# Swaps in a minibinder against an Acidobacteriaceae porin family protein

A loop phenylalanine, surrounded by side chains from the binder's first helix, was the most distinctive residue of the modelled site. It belonged to the target, a porin family protein from Acidobacteriaceae. All structures and binding effects described here were inferred by computation, and none was observed experimentally.

Target sequence: MHVRTKLAVAVLTALSIFAISSPHSSAQAIPAGRKRGGDLDAFFTYGRARTDFGPVRNNVYTVGGDYMFRYFGLFQPGVNIRYRASTGATVNEPFFGAGVDVRLPVVLHLRPYAVADMGLGSVKQKPSGINDSGTSYIIGGGFDVPVVNRFAARAEFNYQHILLSGGGRSQDLTFTPYSINVGVVYRIR

Starting binder, 65 residues: DMSDDDYKEYFEEMKDVFRRLIAIARRIIARIRRVFPPDDKLGRQMIGILNTKISLLEEAIEALN

Co-folded model of the target and the binder:
Amino acid sequence: MHVRTKLAVAVLTALSIFAISSPHSSAQAIPAGRKRGGDLDAFFTYGRARTDFGPVRNNVYTVGGDYMFRYFGLFQPGVNIRYRASTGATVNEPFFGAGVDVRLPVVLHLRPYAVADMGLGSVKQKPSGINDSGTSYIIGGGFDVPVVNRFAARAEFNYQHILLSGGGRSQDLTFTPYSINVGVVYRIR
Amino acid sequence: DMSDDDYKEYFEEMKDVFRRLIAIARRIIARIRRVFPPDDKLGRQMIGILNTKISLLEEAIEALN
């Protein structure tokens, strides 16, 4: 009960970020008439992650998509899905999940955004060691810079939480990698 | 600038997307149950996460009513 309530609050809080982020919506035109559906974007980023497995940083490759609803005032809420492959010499930490995001008004030619995803994360030590999966969430944010037509550049910082529960003698293991990522966003429609 | 009808339409569109996501999650759960043995840890974890997402989506739909 309490954990589900916290998760529901987290989802509702993510949706509420939209309201906080655009309390000063100026008299914008009614969203471009009655467009159907939202924007659909694909994205790819490369980054470097700090893991809990020593000083060596991992390479992080992320691919995903955003389905954005119509604007609500100055912000644009949406849903997100991603696959994150964190690889390195000592550990691999793949993630697959989905969640919500919000795009904020352009500031200094940048479009800021925030994202919160939940899914399955893994920790696979090399050559041996921990090799398990568990619930994981990612909280992140960054900005997009329009480049040309359907393309934007993206910079994203994210913090990941990986909880490995079970596994024999009842110890839960928690890992909190974080990464800085850069890449591209493509407007499919 | 937005009328009450415009806000209702917007919320209905959001709920429709959430309902579609719930349907997709249920189909994935059914596929996992066909592919993975019933006692497989990874299969159980994936189903658990998907059920949590369904519950959160149902709560989100209710909040938009």
């Amino acid at each position: 009960m309490h954990v589900r309530t916290k998760l529901a609050v987290a989802v509702l809080t993510a949706l509420s970020i939209f309201a906080i982020s655009s309390p000063h919506s100026s008299a914008q035109a009614i969203p471009a008439g009655r467009k159907r559906g939202g924007d659909l974007d694909a994205f790819f980023t490369y980054g470097r992650a700090r893991t809990d497995f020593g000083p060596v940083r991992n390479n992080v490759y992320t691919v995903g998509g955003d389905y954005m609803f119509r604007y609500f005032g100055l912000f644009q809420p949406g849903v997100n899905i991603r696959y994150r492959a964190s690889t390195g010499a000592t550990v691999n930490e793949p993630f697959f999940g989905a969640g919500v995001d919000v795009r904020l008004p352009v500031v200094l030619h940048l479009r800021p955004y925030a994202v919160a995803d939940m899914g399955l994360g893994s920790v696979k030590q090399k050559p041996s060691g921990i090799n398990d999966s568990g619930t994981s969430y990612i909280i992140g944010g960054g900005f997009d810079v329009p480049v040309v037509n359907r393309f934007a550049a993206r910079a994203e910082f994210n913090y990941q939480h990986i909880l490995l529960s079970g596994g024999g003698r009842s110890q839960d293991l928690t890992f909190t990698p974080y990464s800085i990522n850069v890449g591209v966003v493509y407007r499919i429609r | 600038d937005m009328s009450d009808d415009d806000y209702k339409e917007y919320f209905e569109e959001m709920k429709d997307v959430f309902r579609r996501l719930i349907a997709i999650a249920r189909r994935i759960i059914a596929r996992i149950r066909r592919v993975f043995p019933p006692d497989d840890k990874l299969g159980r974890q994936m189903i658990g996460i998907l059920n949590t997402k369904i519950s959160l989506l149902e709560e989100a739909i209710e909040a938009l009513n």

Binder helix 1 lay against that phenylalanine, target F69, and its loop neighbours R70 and F72. Binder helix 2 rested on target strands bearing A98, M118 to L120, D132 and S133. Each design was built from the best design so far and compared with it.

## Design 1: E9M+F18Q

Both swaps fell in binder helix 1, where E9 grazed target R70 and F18 rested against target F69. With E9M+F18Q in place, the binder was predicted to underperform the starting design, which was retained. No reliable pose emerged. Polar glutamine may have been a poor partner for the target's aromatic ring, although its effect was not separated from that of E9M.

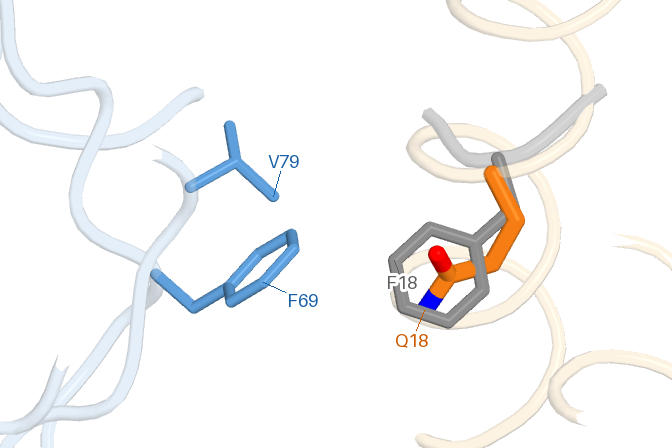
F18Q near target F69 and V79, with the old side chain gray, the new one orange and target residues blue. Each close-up shows one of several predicted models, with close polar atoms joined by dashes; the text goes by what most predictions agree on, which may be fewer bonds.

## Design 2: I49E+T52Y

In binder helix 2, I49 covered target G119 and L120, and T52 leaned on target M118. Applied to this binder, I49E+T52Y was predicted to be detrimental to binding and was dropped. The complex could not be modelled with confidence. A charge on this nonpolar patch was plausibly costly, and the much larger tyrosine may have crowded it.

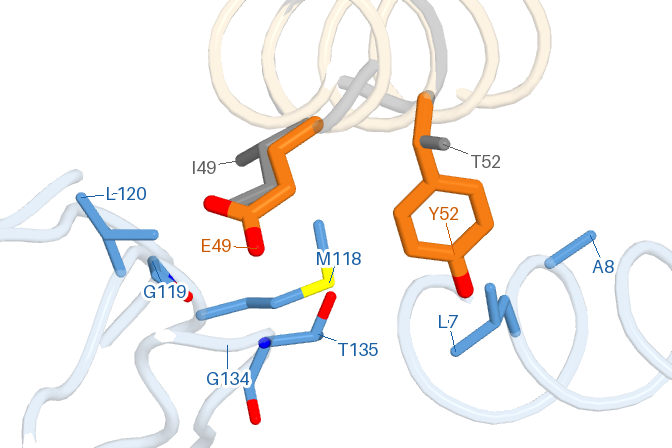
I49E+T52Y with target residues including M118, G119 and L120.

## Design 3: Y10I+F11L

Binder Y10 contacted target F69, R70 and F72 and hydrogen bonded to the R70 backbone, while its helix 1 neighbour F11 met target F72. Once Y10I+F11L was engineered in, the binder was a looser predicted partner, and the starting design stood. The new contacts were uncertain. Isoleucine and leucine remained hydrophobic but offered neither flat rings nor a hydroxyl, features that probably suited this loop.

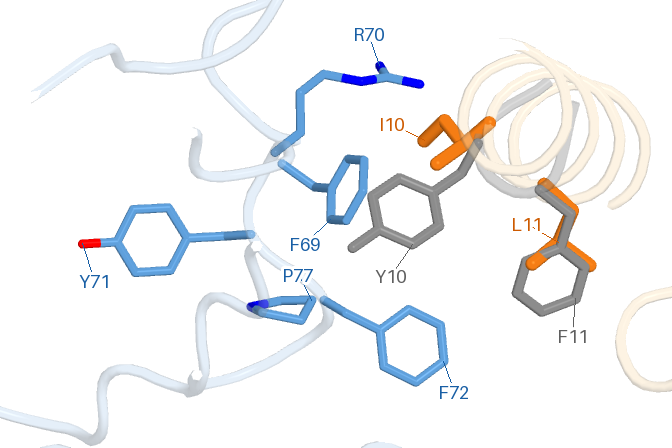
Y10I+F11L beside target F69, R70, Y71, F72 and P77.

## Design 4: E9W+M46I

Both original binder residues were peripheral: E9 in helix 1 brushed target R70, and M46 in helix 2 just reached target L120. As a result of E9W+M46I, predicted affinity fell, and the pair was set aside. No dependable pose was available, and such light original contacts did little to explain the decline.

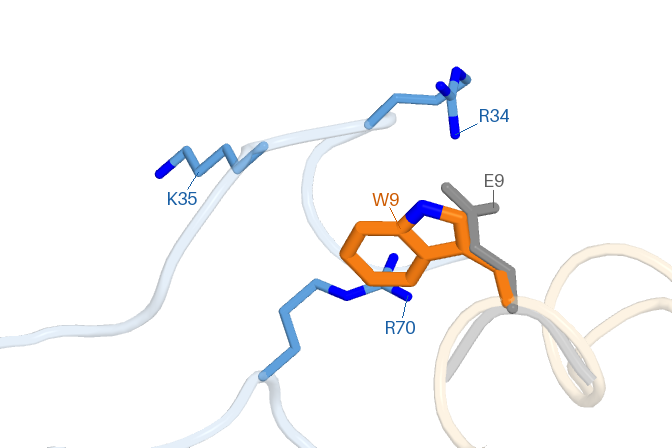
E9W near target R34, K35 and R70.

## Design 5: L56M

Binder L56, in helix 2, had no consistent contact with the target. Carrying L56M, the binder underperformed the starting design in the predictions, so leucine stayed. Its placement on the target was uncertain, and the contacts gave no reason for the result.

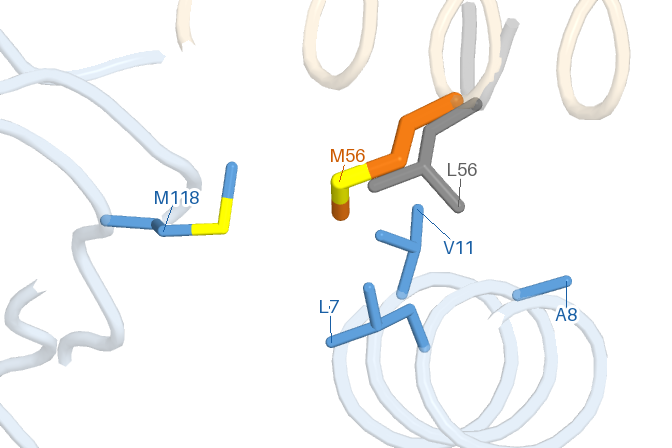
L56M with target L7, A8, V11 and M118.

## Design 6: S3D+K53H

Binder S3 lay in the N-terminal loop without a regular target partner. K53, in helix 2, hydrogen bonded to the backbone of target A98 and M118 and pressed against M118. S3D+K53H was predicted to be highly beneficial for binding, and this became the best design so far.

The pose shifted. Binder H53 kept both backbone hydrogen bonds and now nestled against target A98 as well as M118, while D3 formed no lasting contact. A compact imidazole may have fitted the strand surface better than a flexible, charged lysine, but neither swap was tested alone.

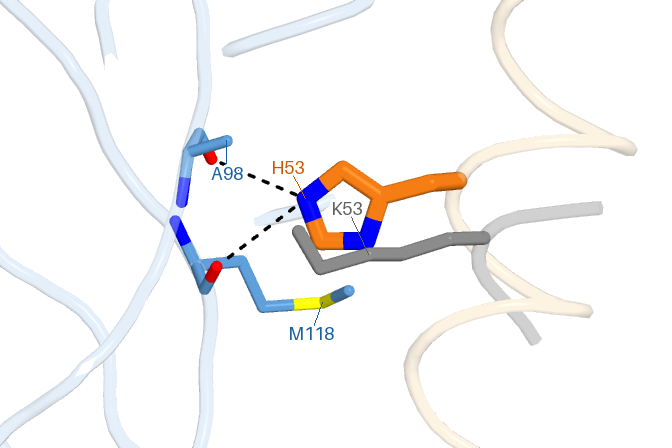
K53H beside target A98 and M118.

## Design 7: D6E

Binder D6, early in helix 1, did not steadily engage the target. With D6E engineered in, the target had a tighter predicted partner, and the swap was carried forward with S3D+K53H. The pose moved, yet E6 also lacked a stable contact, leaving the gain unexplained by direct interactions. Glutamate's greater preference for helices may have contributed.

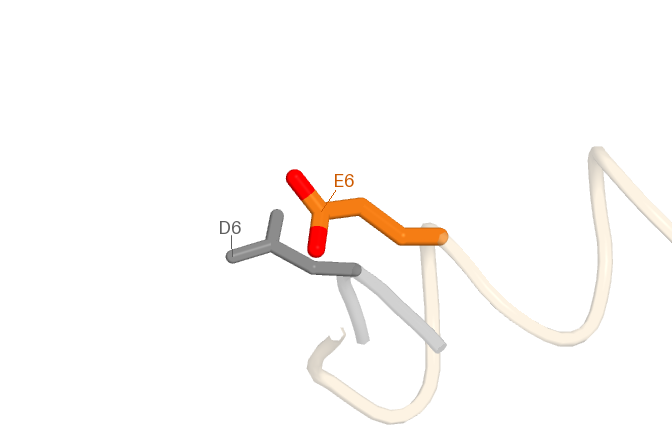
D6E on the binder, with no target residue near enough to be drawn.

## Design 8: Y7E+K41R

Binder Y7, in helix 1, lay on target F72, and K41, in helix 2, formed a salt bridge with target D132. Predicted affinity was gained as a result of Y7E+K41R, and both swaps joined the best design so far.

Binder E7 only skimmed target F72. R41 preserved the salt bridge and added a hydrogen bond to the backbone of target S165, though it approached the like charge of target R169. As the pose shifted, binder I24 gained contact with target I17, and binder I28 with target T13 and I17, while binder Q45 lost its packing against target S133. Arginine's additional hydrogen bond donors and the new helix contacts could account for the gain, which could not be assigned to either swap.

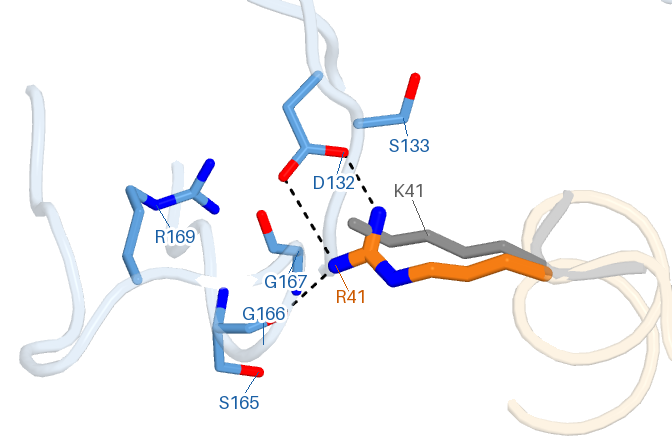
K41R with target residues including D132, S165 and R169.

## Design 9: Y10H+E13L

Both helix 1 residues engaged target R70, binder Y10 through packing and a backbone hydrogen bond, and E13 through a salt bridge. With Y10H+E13L in place, the binder was predicted to fall far short of the best design so far and was discarded. No trustworthy pose was found. Leucine could not form the salt bridge, and histidine was perhaps too short to replace tyrosine.

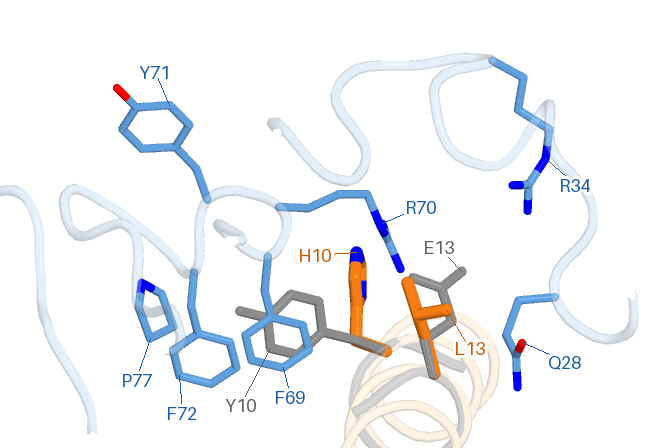
Y10H+E13L with target residues including F69, R70 and F72.

## Design 10: E9P+F36W

By this stage, binder E9 formed a salt bridge with target R34, and binder F36, in the loop between the helices, lay along target K6. E9P+F36W was predicted to be severely detrimental to binding and was not kept. The new interface remained unresolved. Proline removed the charge and probably disturbed helix 1, while tryptophan may have been too bulky for the loop contact.

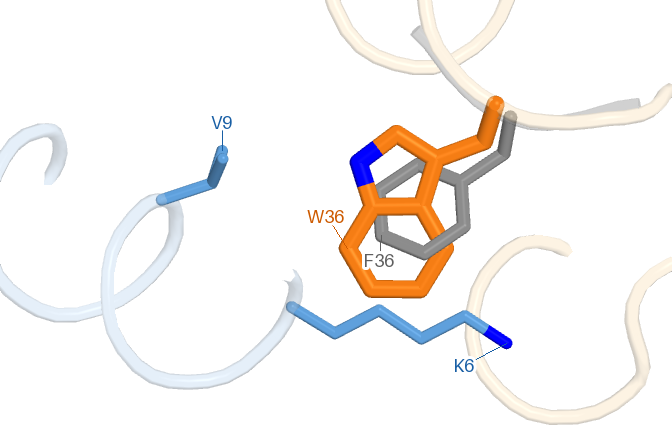
F36W near target K6 and V9.

## Design 11: S55E+L56M

Neither S55 nor L56, in binder helix 2, had a persistent target contact. After S55E+L56M was introduced, the binder was an essentially unchanged partner in the predictions, and the swaps were not adopted. E55 found no steady partner, and M56 only brushed target M118, consistent with positions at the interface margin. L56M alone had been unfavorable in the starting binder, so its effect may have depended on S55E or the intervening swaps.

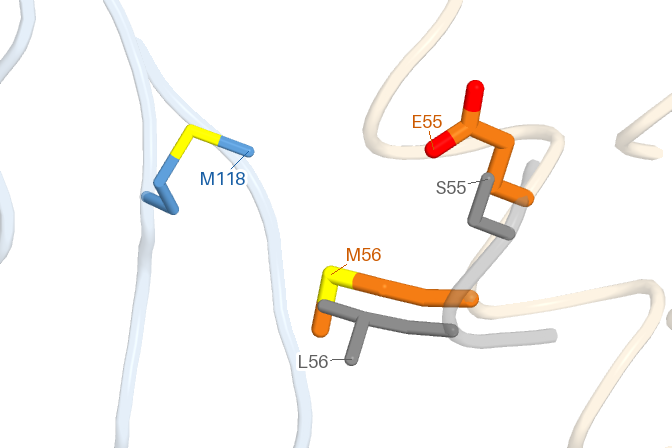
S55E+L56M shown with target M118.

## Design 12: M14G+F18M

Binder M14 and F18, a turn apart in helix 1, both bore on target F69. As a result of M14G+F18M, much predicted affinity was lost, and the earlier residues were retained. The binder could not be placed reliably. Removing one side chain and one aromatic ring likely uncovered target F69, and glycine may also have destabilized the helix.

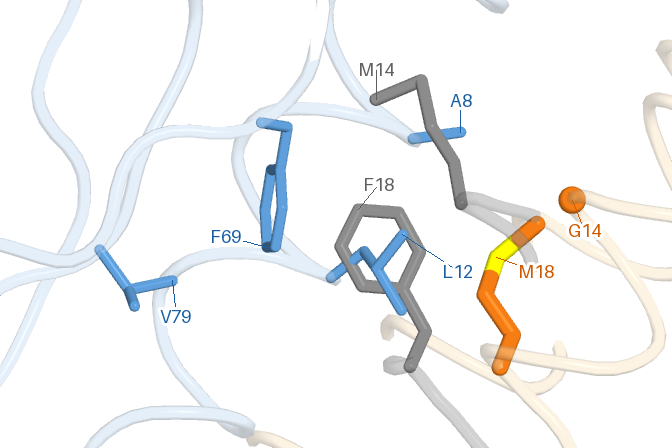
M14G+F18M with target A8, L12, F69 and V79.

## Design 13: E9T+F36D

These swaps replaced binder E9, paired with target R34, and binder F36, which rested on target K6. With E9T+F36D in place, predicted binding was far poorer than for the best design so far, which stood.

Binder T9 made only glancing contact with target R70, as did D36 with target R4. The pose shifted, and binder I24 and I28 lost their contacts with the target helix bearing T13 and I17. Losing both the salt bridge and this packing offered a likely explanation, though each swap's share was unknown.

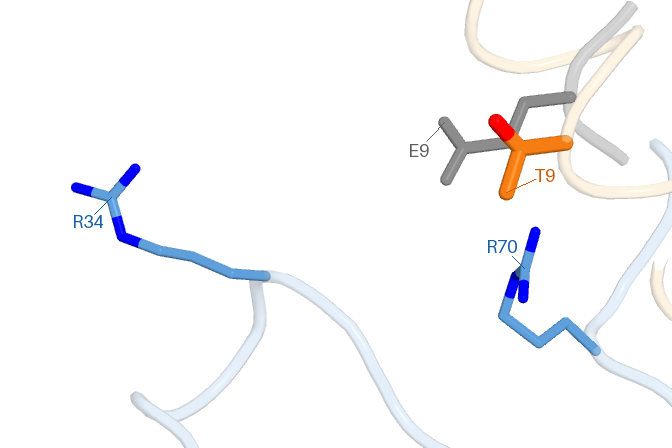
E9T near target R34 and R70.

## Design 14: I49Q+H53M

In binder helix 2, I49 sat over target G119 and L120, while H53 packed against target A98 and M118 and bonded to their backbone. Applied together, I49Q+H53M was predicted to harm binding greatly and was rejected. No convincing pose resulted. Glutamine brought polarity to a nonpolar patch and methionine lacked histidine's hydrogen bonding nitrogens, so either could have been responsible.

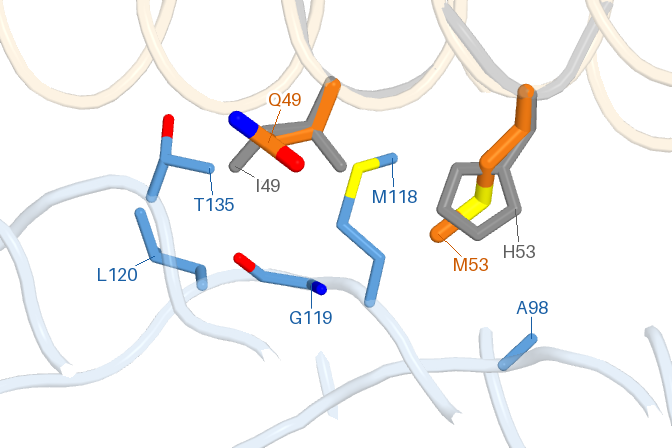
I49Q+H53M with target A98, M118, G119, L120 and T135.

## Design 15: H53Y

Binder H53, the partner of target A98 and M118, was next changed alone. With H53Y engineered in, the binder was a much looser predicted partner, and histidine was kept. Y53 retained the packing and backbone hydrogen bonds, but the pose shifted and binder D40 lost its salt bridge with target K6. The longer side chain may have preserved its local contacts only by displacing the rest of the binder.

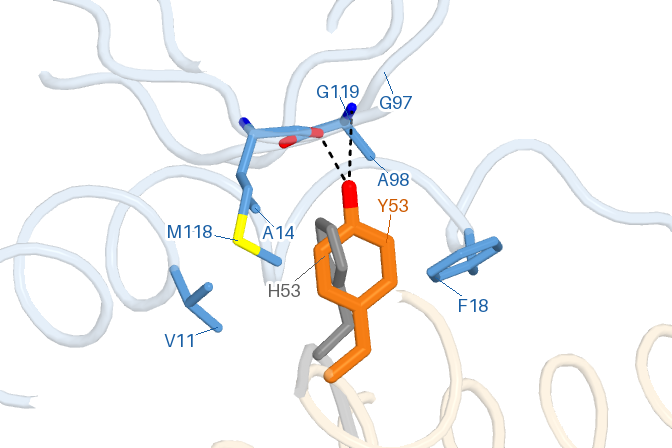
H53Y with target residues including A98, M118 and G119.

## Design 16: Y10E+F18Y

Binder Y10 spanned target F69, R70 and F72, and binder F18 also met F69. Following Y10E+F18Y, predicted affinity dropped sharply, and neither swap was kept. New contacts could not be assigned confidently. Loss of the ring at position 10 was a plausible cause, in line with Y10I and Y10H, but each of these came with a second swap, and the added hydroxyl at 18 may also have mattered.

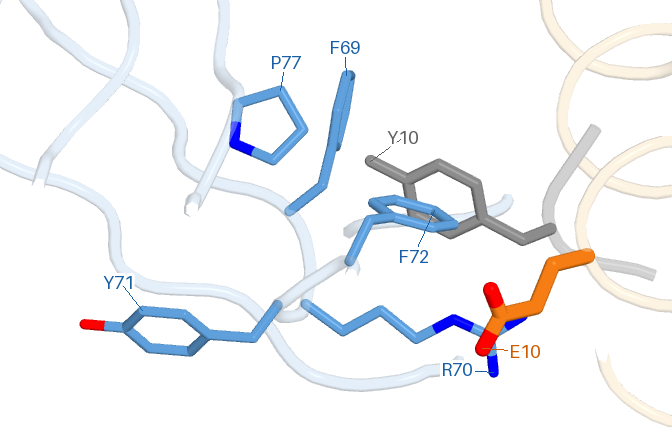
Y10E beside target F69, R70, Y71, F72 and P77.

## S3D+D6E+Y7E+K41R+K53H and the target's preferences

Design 8 was the best overall, with a confidently modelled interface and far better predicted binding than the start.

Final binder: DMDDDEEKEYFEEMKDVFRRLIAIARRIIARIRRVFPPDDRLGRQMIGILNTHISLLEEAIEALN

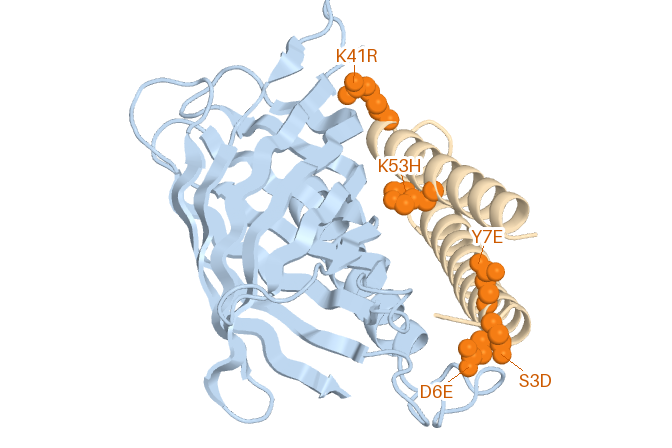
The final complex, with the target pale blue, the binder pale orange and the side chains of S3D+D6E+Y7E+K41R+K53H as orange spheres.

The predictions favored an aromatic and nonpolar face on binder helix 1, with Y10, F11, M14, V17 and F18 around target F69 and F72. Acidic E9 and E13 flanked this face and paired with target R34 and R70. Farther along, binder L21 met target V79, binder I24 and I28 covered the target helix around I17, and binder F36, D40 and L42 gathered at target K6.

On helix 2, the favored binder had a positive residue at 41 for target D132, glutamine at 45 for the backbone of target S133, nonpolar I49 over target G119 and L120, and compact T52 against target M118. Histidine at 53 combined packing with backbone hydrogen bonds and was strongly preferred to tyrosine.

The predictions argued against removing aromatic rings at binder positions 10, 11, 18 and 36, making 49 polar, giving up the acids at 9 and 13, or putting proline or glycine into helix 1. Because those swaps came in pairs, the evidence for each individual position was less direct than for histidine at 53.